User: Which surface of the target does this nanobody cover? The target is a DnaA C-terminal domain-containing protein from Bacteroidales.

Target sequence: MIMINEVSKKTGIPVNDLLGKSRKHEVSCVRQLYYKLLKEKTGFSTAKVAELCSRNHATVLYGIRKVNDMLQIGDKYAVRMWNKIKDLEA

Starting nanobody: QVQLVESGGGLVQAGGSLRLSCAASGYSLSNYNVGWFRQAPGKEREGVAAMYRRLGVILYADSVKGRFTISRDKGKNTVYLQMDSLKPEDTATYYCAARRLHSVGFSFAQWGQGTQVTVSS

Predicted complex (target, then binder):
């Protein structure tokens, strides 16, 4: 999985939780920020991101939109976690 | 001033091959992620193939895996896309793109003007 170990290390969310289906707000937020990171750093489509993550395309598309909205309104947790991973490079 | 220039596009019959070239001028691509993107009329631009320097990986769109190959010539500052077994669905404008590692901004910020590939049935 591209960049997932670095995201786990920087956010403190275990890789298994990022790959899993945990409904915890903190885990779900970082998982969706990971989709955003992949989309931005690879430059590929959300369909390709979904394939890389073994997720449904609609789930990835919704997740990116949701976390973009959270960042736009200044959600403290989303902003803090995004600032930890946004400069990772592929 | 940095420029990317694509060449090698054209009209080809289905099943044929083309090789696209992307030459960079004004700078070395040594610390860049490089890739090929395409856009067909009425569709969004999509990633076709890209090389990621830090991770040391190459990504392909599923629709081109096994048919297209991205490579680079270290000595000529040039990136290639070998396109084999072409299909009409591959018809698009193909763009070379690059991003310097650790630059400010988004994944690919430098783009060529594009070269047309048309695959007839």
């Amino acid at each position: 999985m591209i960049m997932i170990n670095e995201v786990s290390k920087k956010t403190g969310i275990p890789v298994n939780d990022l790959l899993g289906k945990s409904r915890k707000h903190e885990v779900s937020c970082v998982r969706q920020l990971y989709y955003k990171l992949l989309k931005e750093k690879t430059g590929f489509s959300t369909a390709k991101v979904a394939e890389l993550c073994s997720r449904n395309h609609a789930t990835v598309l919704y997740g990116i939109r949701k976390v973009n909205d959270m960042l736009q309104i200044g959600d403290k947790y989303a902003v803090r976690m995004w600032n930890k991973i946004k400069d990772l490079e592929a | 001033q940095v420029q990317l220039v694509e060449s090698g596009g054209g009209l080809v019959q289905a099943g044929g091959s083309l090789r696209l070239s992307c030459a960079a001028s004004g700078y070395s691509l040594s610390n860049y992620n490089v890739g090929w993107f395409r856009q067909a009329p009425g569709k969004e631009r999509e990633g076709v193939a890209a090389m990621y320097r830090r991770l040391g990986v190459i990504l392909y769109a599923d629709s081109v895996k096994g048919r297209f190959t991205i490579s680079r010539d270290k000595g000529k500052n040039t990136v290639y896309l070998q396109m084999d077994s072409l299909k009409p669905e591959d018809t698009a404008t193909y763009y070379c793109a690059a991003r310097r590692l650790h630059s400010v901004g988004f994944s690919f910020a430098q783009w060529g003007q594009g070269t047309q590939v048309t695959v007839s049935s």

Reply: It covers a helix end and the following loop, K39 to F44, along with nearby I2, K48 and L52 and the target's tail, K86 to A90. The nanobody's CDR2 lies against the hydrophobic part, while CDR3 faces charged residues such as E40, K41 and E89. Both chains are numbered sequentially, without an antibody scheme. All structures and binding outcomes here come from computation rather than measurement.

User: The starting design is our template, and any mutant that beats it takes over. What does R99G+F106E do? Binder R99 pairs with target E89 but sits near K41, and F106 has no steady contact.

Reply: This mutant outperforms the start in silico and becomes the template. G99 has no lasting contact, E106 grazes target E40, and binder S103 gains a backbone hydrogen bond to K41. Relief of repulsion with K41 may outweigh the lost salt bridge, though neither edit is tested alone.

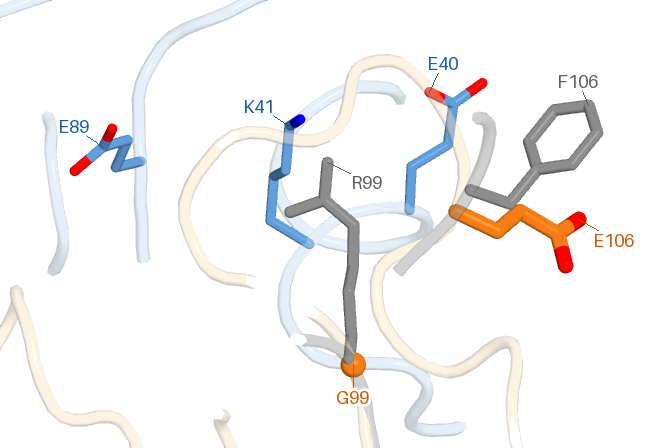
R99G+F106E near target E40, K41 and E89, with old side chains gray, new ones orange and target residues blue. Throughout, dashed lines are the polar contacts of just the one model drawn; the discussion ignores those that don't recur across predictions.

User: And G105N? This CDR3 glycine lightly brushes target E40, K41 and K86.

Reply: Predicted affinity is lower, so the template stays. N105 makes no steady contact. Glycine may allow a loop shape that other residues adopt less easily.

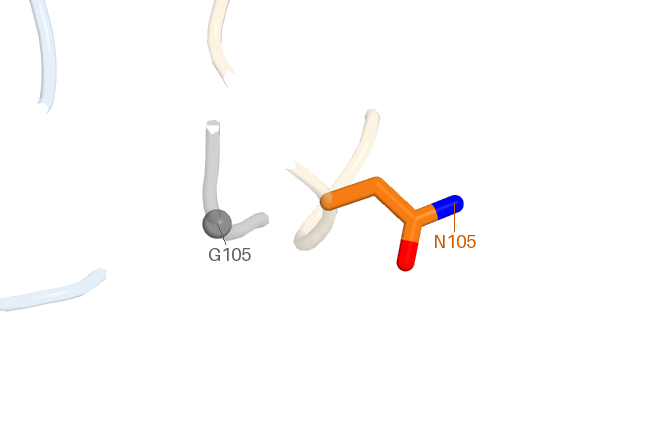
G105N, with the old binder laid onto the new pose and no target residue close enough to draw.

User: What about L59G+V104D? Binder L59 packs against target I2, T42, F44 and L52, and V104 against K86 and D87.

Reply: The pair is predicted to destabilize the complex severely, leaving no reliable pose. Glycine would strip the side chain from a hydrophobic contact, and aspartate would put a negative charge beside D87. Either could be responsible.

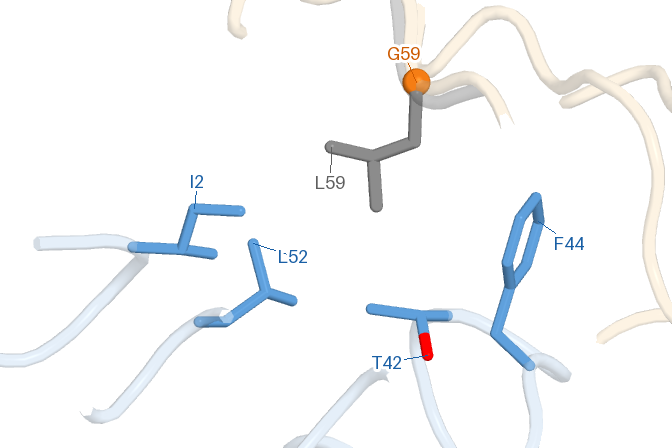
L59G laid onto the template's pose, with target I2, T42, F44 and L52.

User: Binder F108 only skims target T42 and G43. How does F108T fare?

Reply: It underperforms badly in silico, with no dependable placement on the target. Such light contacts don't explain so large a loss. The ring may instead support the shape of CDR3.

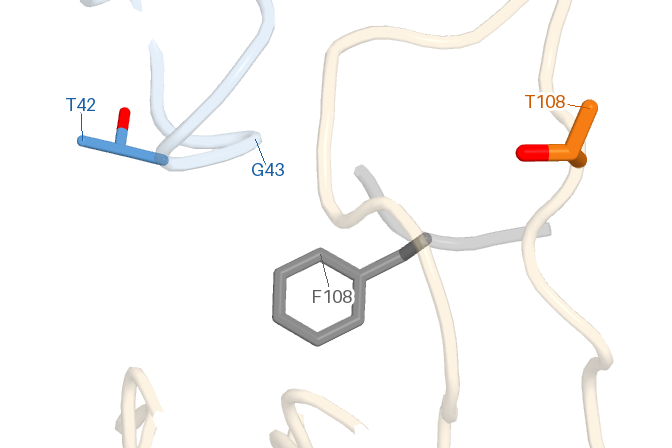
F108T laid onto the template's pose, with target T42 and G43.

User: How about H102Y+E106H? Binder H102 hydrogen-bonds to target E89 and rests against it, while E106 grazes E40.

Reply: Together they are predicted to be harmful. Y102 still lies against E89 but bonds through its backbone, and H106 packs on E40. The bond from binder S103 to K41 disappears, so the added packing may not repay the lost polar contacts.

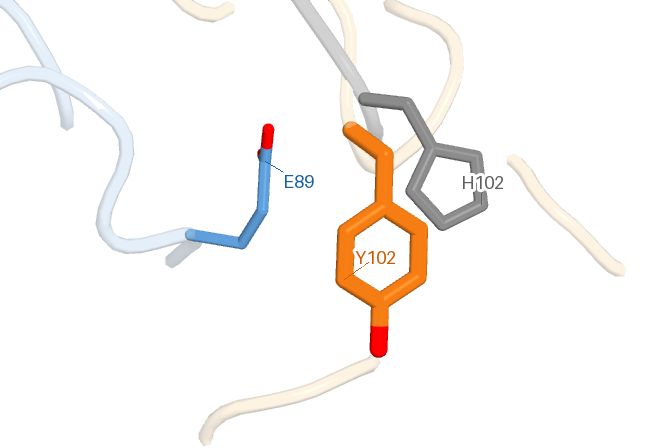
H102Y beside target E89.

User: What happens with L55M+L59A? Binder L55 touches target I2, M3 and A90, with a backbone bond to A90, and L59 sits on the patch around F44.

Reply: Predicted affinity is far lower, and no trustworthy pose emerges. Alanine is probably too short to cover the patch, although the more flexible methionine could share the blame.

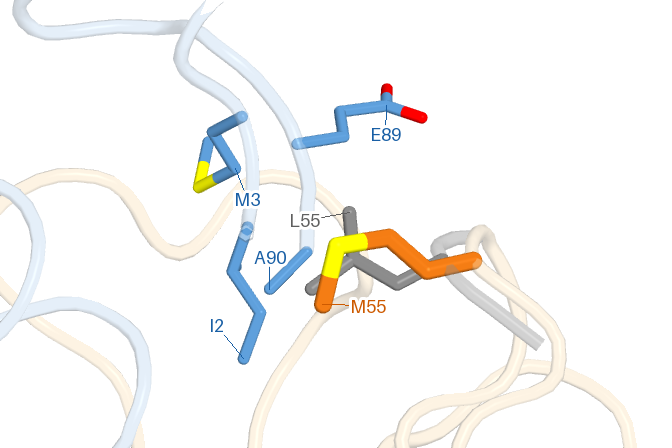
L55M laid onto the template's pose, with target I2, M3, E89 and A90.

User: And L59Y alone, putting a ring where leucine meets target I2, T42, F44 and L52?

Reply: That is predicted to be very harmful, and the binder finds no convincing position. This single edit shows that position 59 matters in its own right. The patch seems to need leucine's size and shape, which a rigid ring with a polar tip cannot mimic.

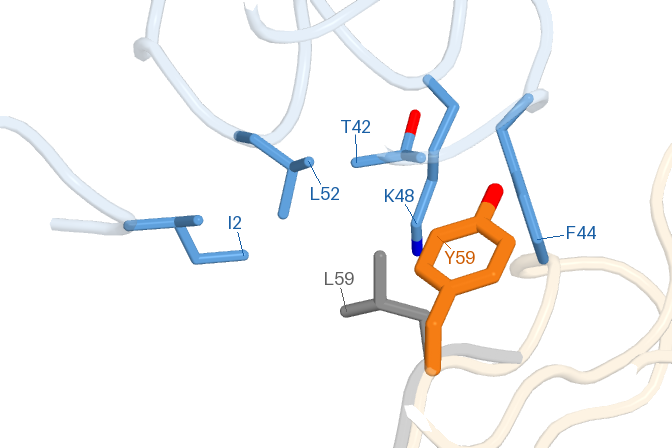
L59Y laid onto the template's pose, with target I2, T42, F44, K48 and L52.

User: What of R54S+S107Y? Binder R54 lies along target E89 and A90, bonding to A90's backbone. S107 packs on K41 and hydrogen-bonds to the backbones of E40 and K41.

Reply: In silico, the mutant underperforms by a wide margin and has no reliable pose. Serine would shorten the reach along the tail, while tyrosine could crowd the helix end where a small hydroxyl fits. Their effects can't be separated.

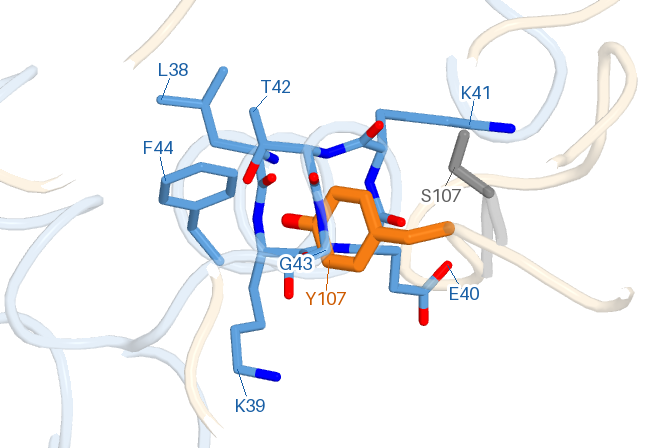
S107Y laid onto the template's pose, with target L38 through F44.

User: Consider S103A+F108Y. Binder S103 bonds to target K41 through its backbone, and F108 skims T42 and G43.

Reply: These modest changes are predicted to destabilize the complex greatly, and its geometry becomes uncertain. Alanine could in principle keep a backbone bond, so the contacts offer little explanation. Removing one hydroxyl or adding the other may disturb CDR3.

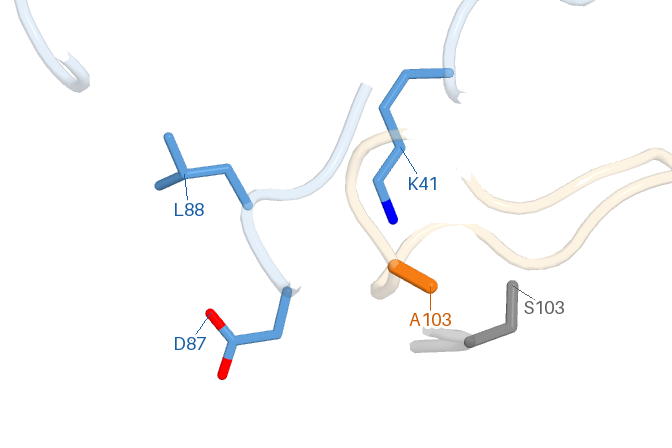
S103A laid onto the template's pose, with target K41, D87 and L88.

User: And H102L+F108P? The histidine bonds to target E89, and the phenylalanine lies lightly on T42 and G43.

Reply: Predicted affinity falls steeply, with no credible pose. Leucine's side chain cannot hydrogen-bond, and proline restricts the backbone. Losing F108 could suffice, given the F108T result.

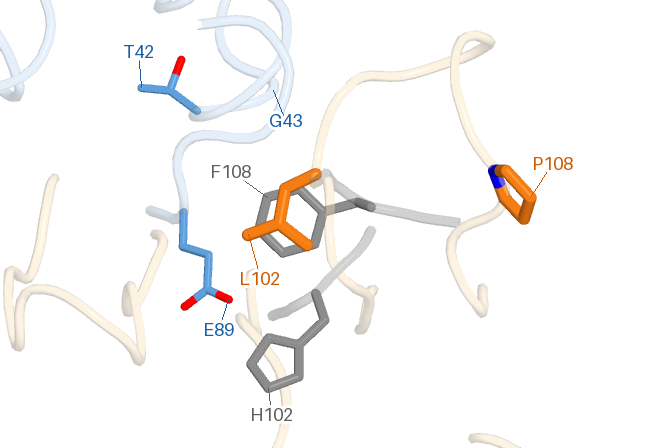
H102L+F108P laid onto the template's pose, with target T42, G43 and E89.

User: What does G105T+E106M do? Both original residues brush target E40, and G105 also brushes K41 and K86.

Reply: It underperforms the template in silico. Neither new residue holds a contact, and the binder loses backbone bonds from S103 to K41 and from S107 to E40. That suggests a shifted loop, consistent with a preference for glycine at 105.

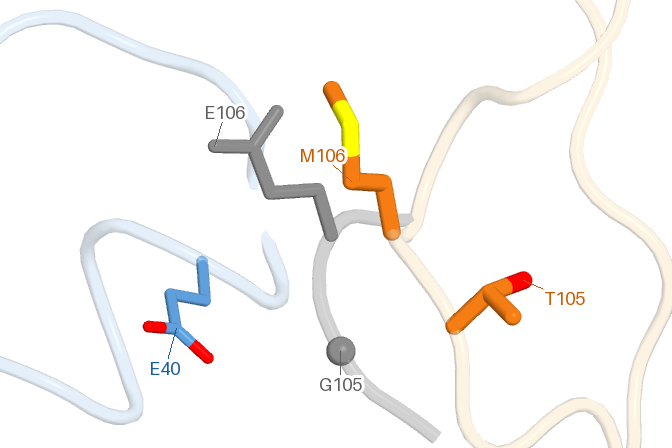
G105T+E106M near target E40.

User: How does R54G+L59V compare? Binder R54 lies along target E89 and A90, and L59 covers the F44 patch.

Reply: It is predicted to be highly harmful, yielding no dependable pose. Valine is hydrophobic but shorter than leucine and may leave a gap. Glycine also removes the packing at 54, so the cause remains ambiguous.

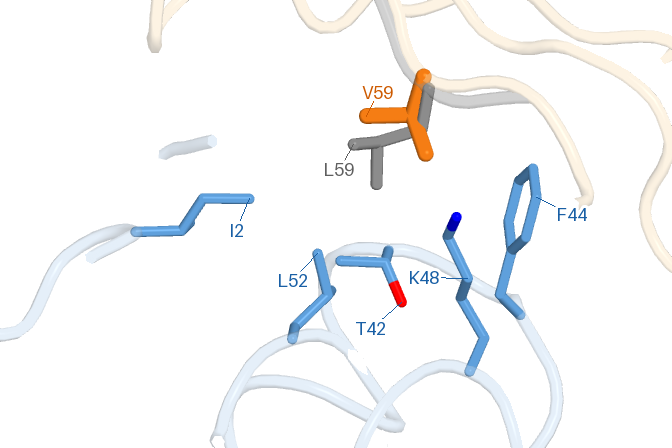
L59V laid onto the template's pose, with target I2, T42, F44, K48 and L52.

User: What about L55Y+H102R? Binder L55 packs on target I2, M3 and A90, and H102 bonds to E89.

Reply: The pair is predicted to stabilize the complex and becomes the template. R102 forms a salt bridge with target D87 while resting on E89. Y55 only grazes E6, E89 and A90 and loses the backbone bond, though binder V57 now packs on I2 and F108 on T42. A positive charge on the acidic tail is the likelier benefit, but this mutant alone can't establish that.

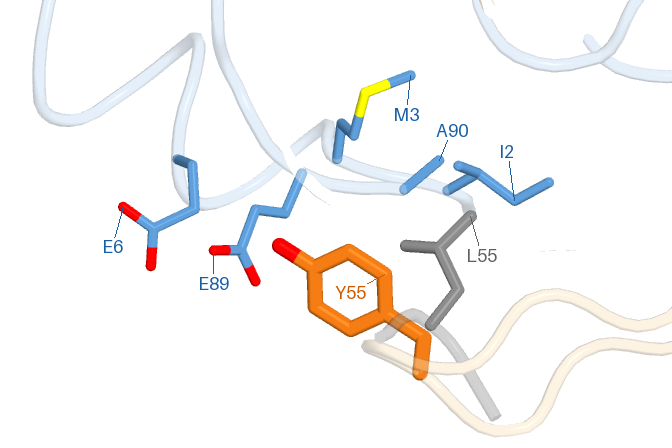
L55Y among target I2, M3, E6, E89 and A90.

User: And Y52N+R102V? Binder Y52 packs on target T42 and A90 and bonds to T42's backbone, while R102 pairs with D87 and rests on E89.

Reply: Predicted affinity is much lower, and no reliable pose remains. Asparagine probably cannot span T42 and A90, and valine cannot make a salt bridge. Either loss might account for it.

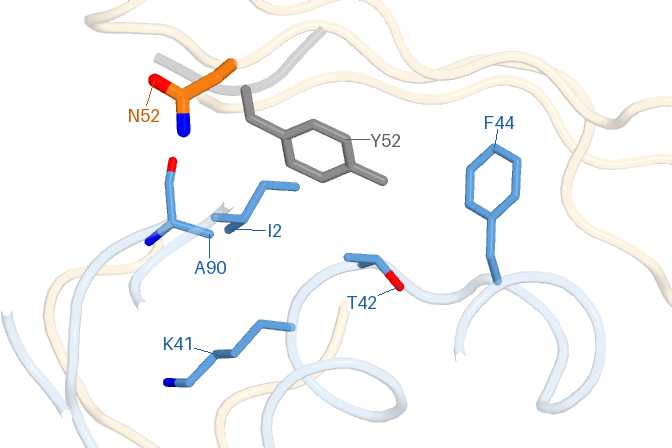
Y52N laid onto the template's pose, with target I2, K41, T42, F44 and A90.

User: Binder S103 now bonds to target K41 through both backbone and side chain. What does S103Y do?

Reply: It is predicted to destabilize the complex substantially. Y103 keeps only the backbone bond. Binder K65 gains a salt bridge with E51, but R54 loses its hold on A90 and L59 loses I2. The bulky ring may shift the whole binder, weakening CDR2's contacts.

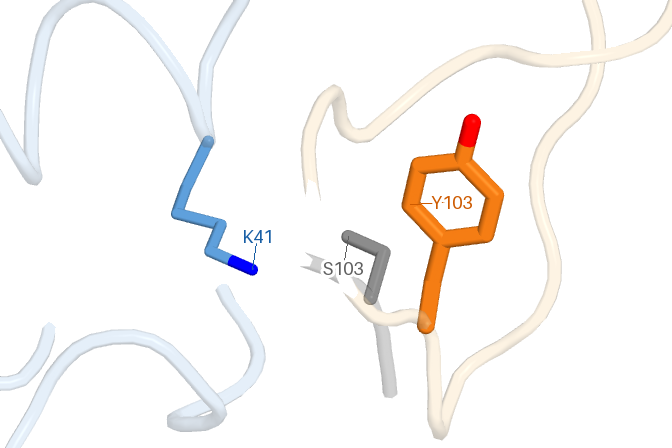
S103Y beside target K41.

User: What about the reversion Y55L? The tyrosine grazes target E6, E89 and A90.

Reply: The edit is predicted to be helpful, and this mutant becomes the template. L55 regains I2, M3 and the backbone bond to A90. Binder L101 also bonds to A90, and G105 and S107 gain bonds to E40, while V57 leaves I2. Leucine seems to fit this hydrophobic corner better. With 55 restored, the gain over the R99G+F106E template belongs to H102R.

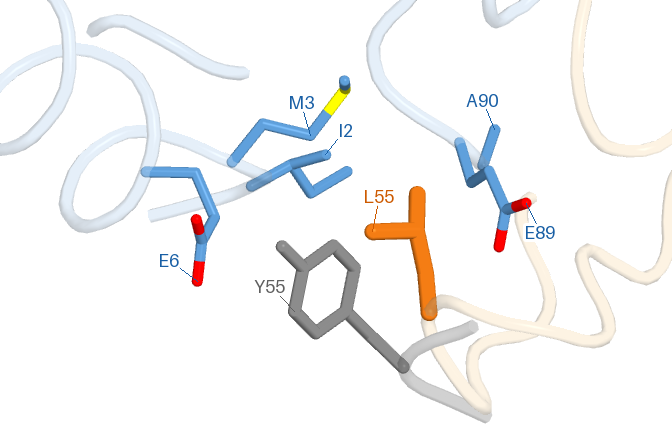
Y55L among target I2, M3, E6, E89 and A90.

User: And G105S+E106F? In this template, binder G105 bonds to target E40 through its backbone, and E106 forms a salt bridge with K39.

Reply: The mutant heavily underperforms in silico. Both new residues merely graze E40. Binder L101 loses its bond to A90, and R102 and V104 lose packing on D87. Losing the charge pair, the glycine's flexibility or both may unsettle CDR3.

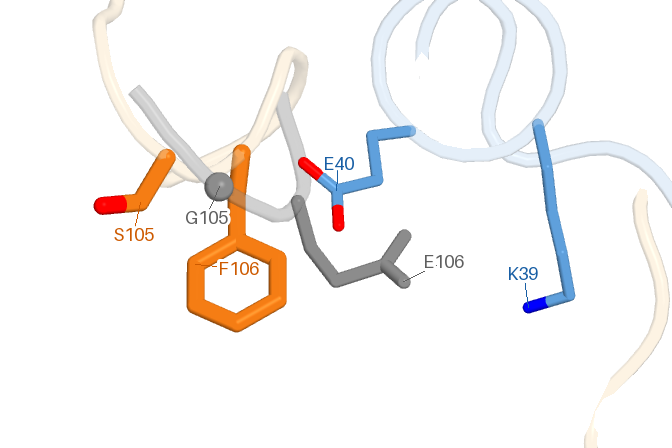
G105S+E106F near target K39 and E40.

User: Which design is best overall?

Reply: The one carrying R99G+H102R+F106E. Its predicted affinity is far higher than the start's, and its modelled interface is confident.

Final nanobody: QVQLVESGGGLVQAGGSLRLSCAASGYSLSNYNVGWFRQAPGKEREGVAAMYRRLGVILYADSVKGRFTISRDKGKNTVYLQMDSLKPEDTATYYCAAGRLRSVGESFAQWGQGTQVTVSS

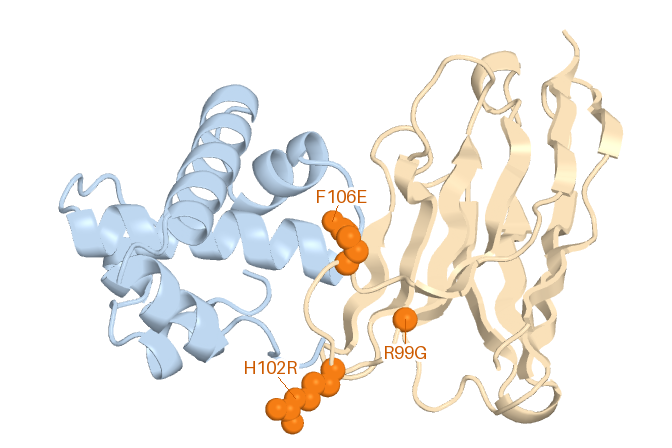
The whole final complex, with the target pale blue, the binder pale orange and side chains that differ from the start as orange spheres.

User: What does this target want from a binder?

Reply: The predictions favor leucine at binder 59 against the target's F44 patch, and leucine at 55 against I2, M3 and A90. Tyrosine is disfavored at both. Y52 and R54 also hold the target's T42 and tail, though their replacements are tested only alongside other edits.

In CDR3, the clearest predicted gain comes from arginine at 102, reaching the target's acidic D87. Glutamate at 106 pairs with K39, and glycine at 99 avoids a positive charge near K41, but those two are supported only jointly. Small residues suit the approach to E40 and K41: serine at 103, glycine at 105 and, less certainly, serine at 107. The predictions argue against adding bulk there, shrinking L59, or replacing F108 just because its contacts look light.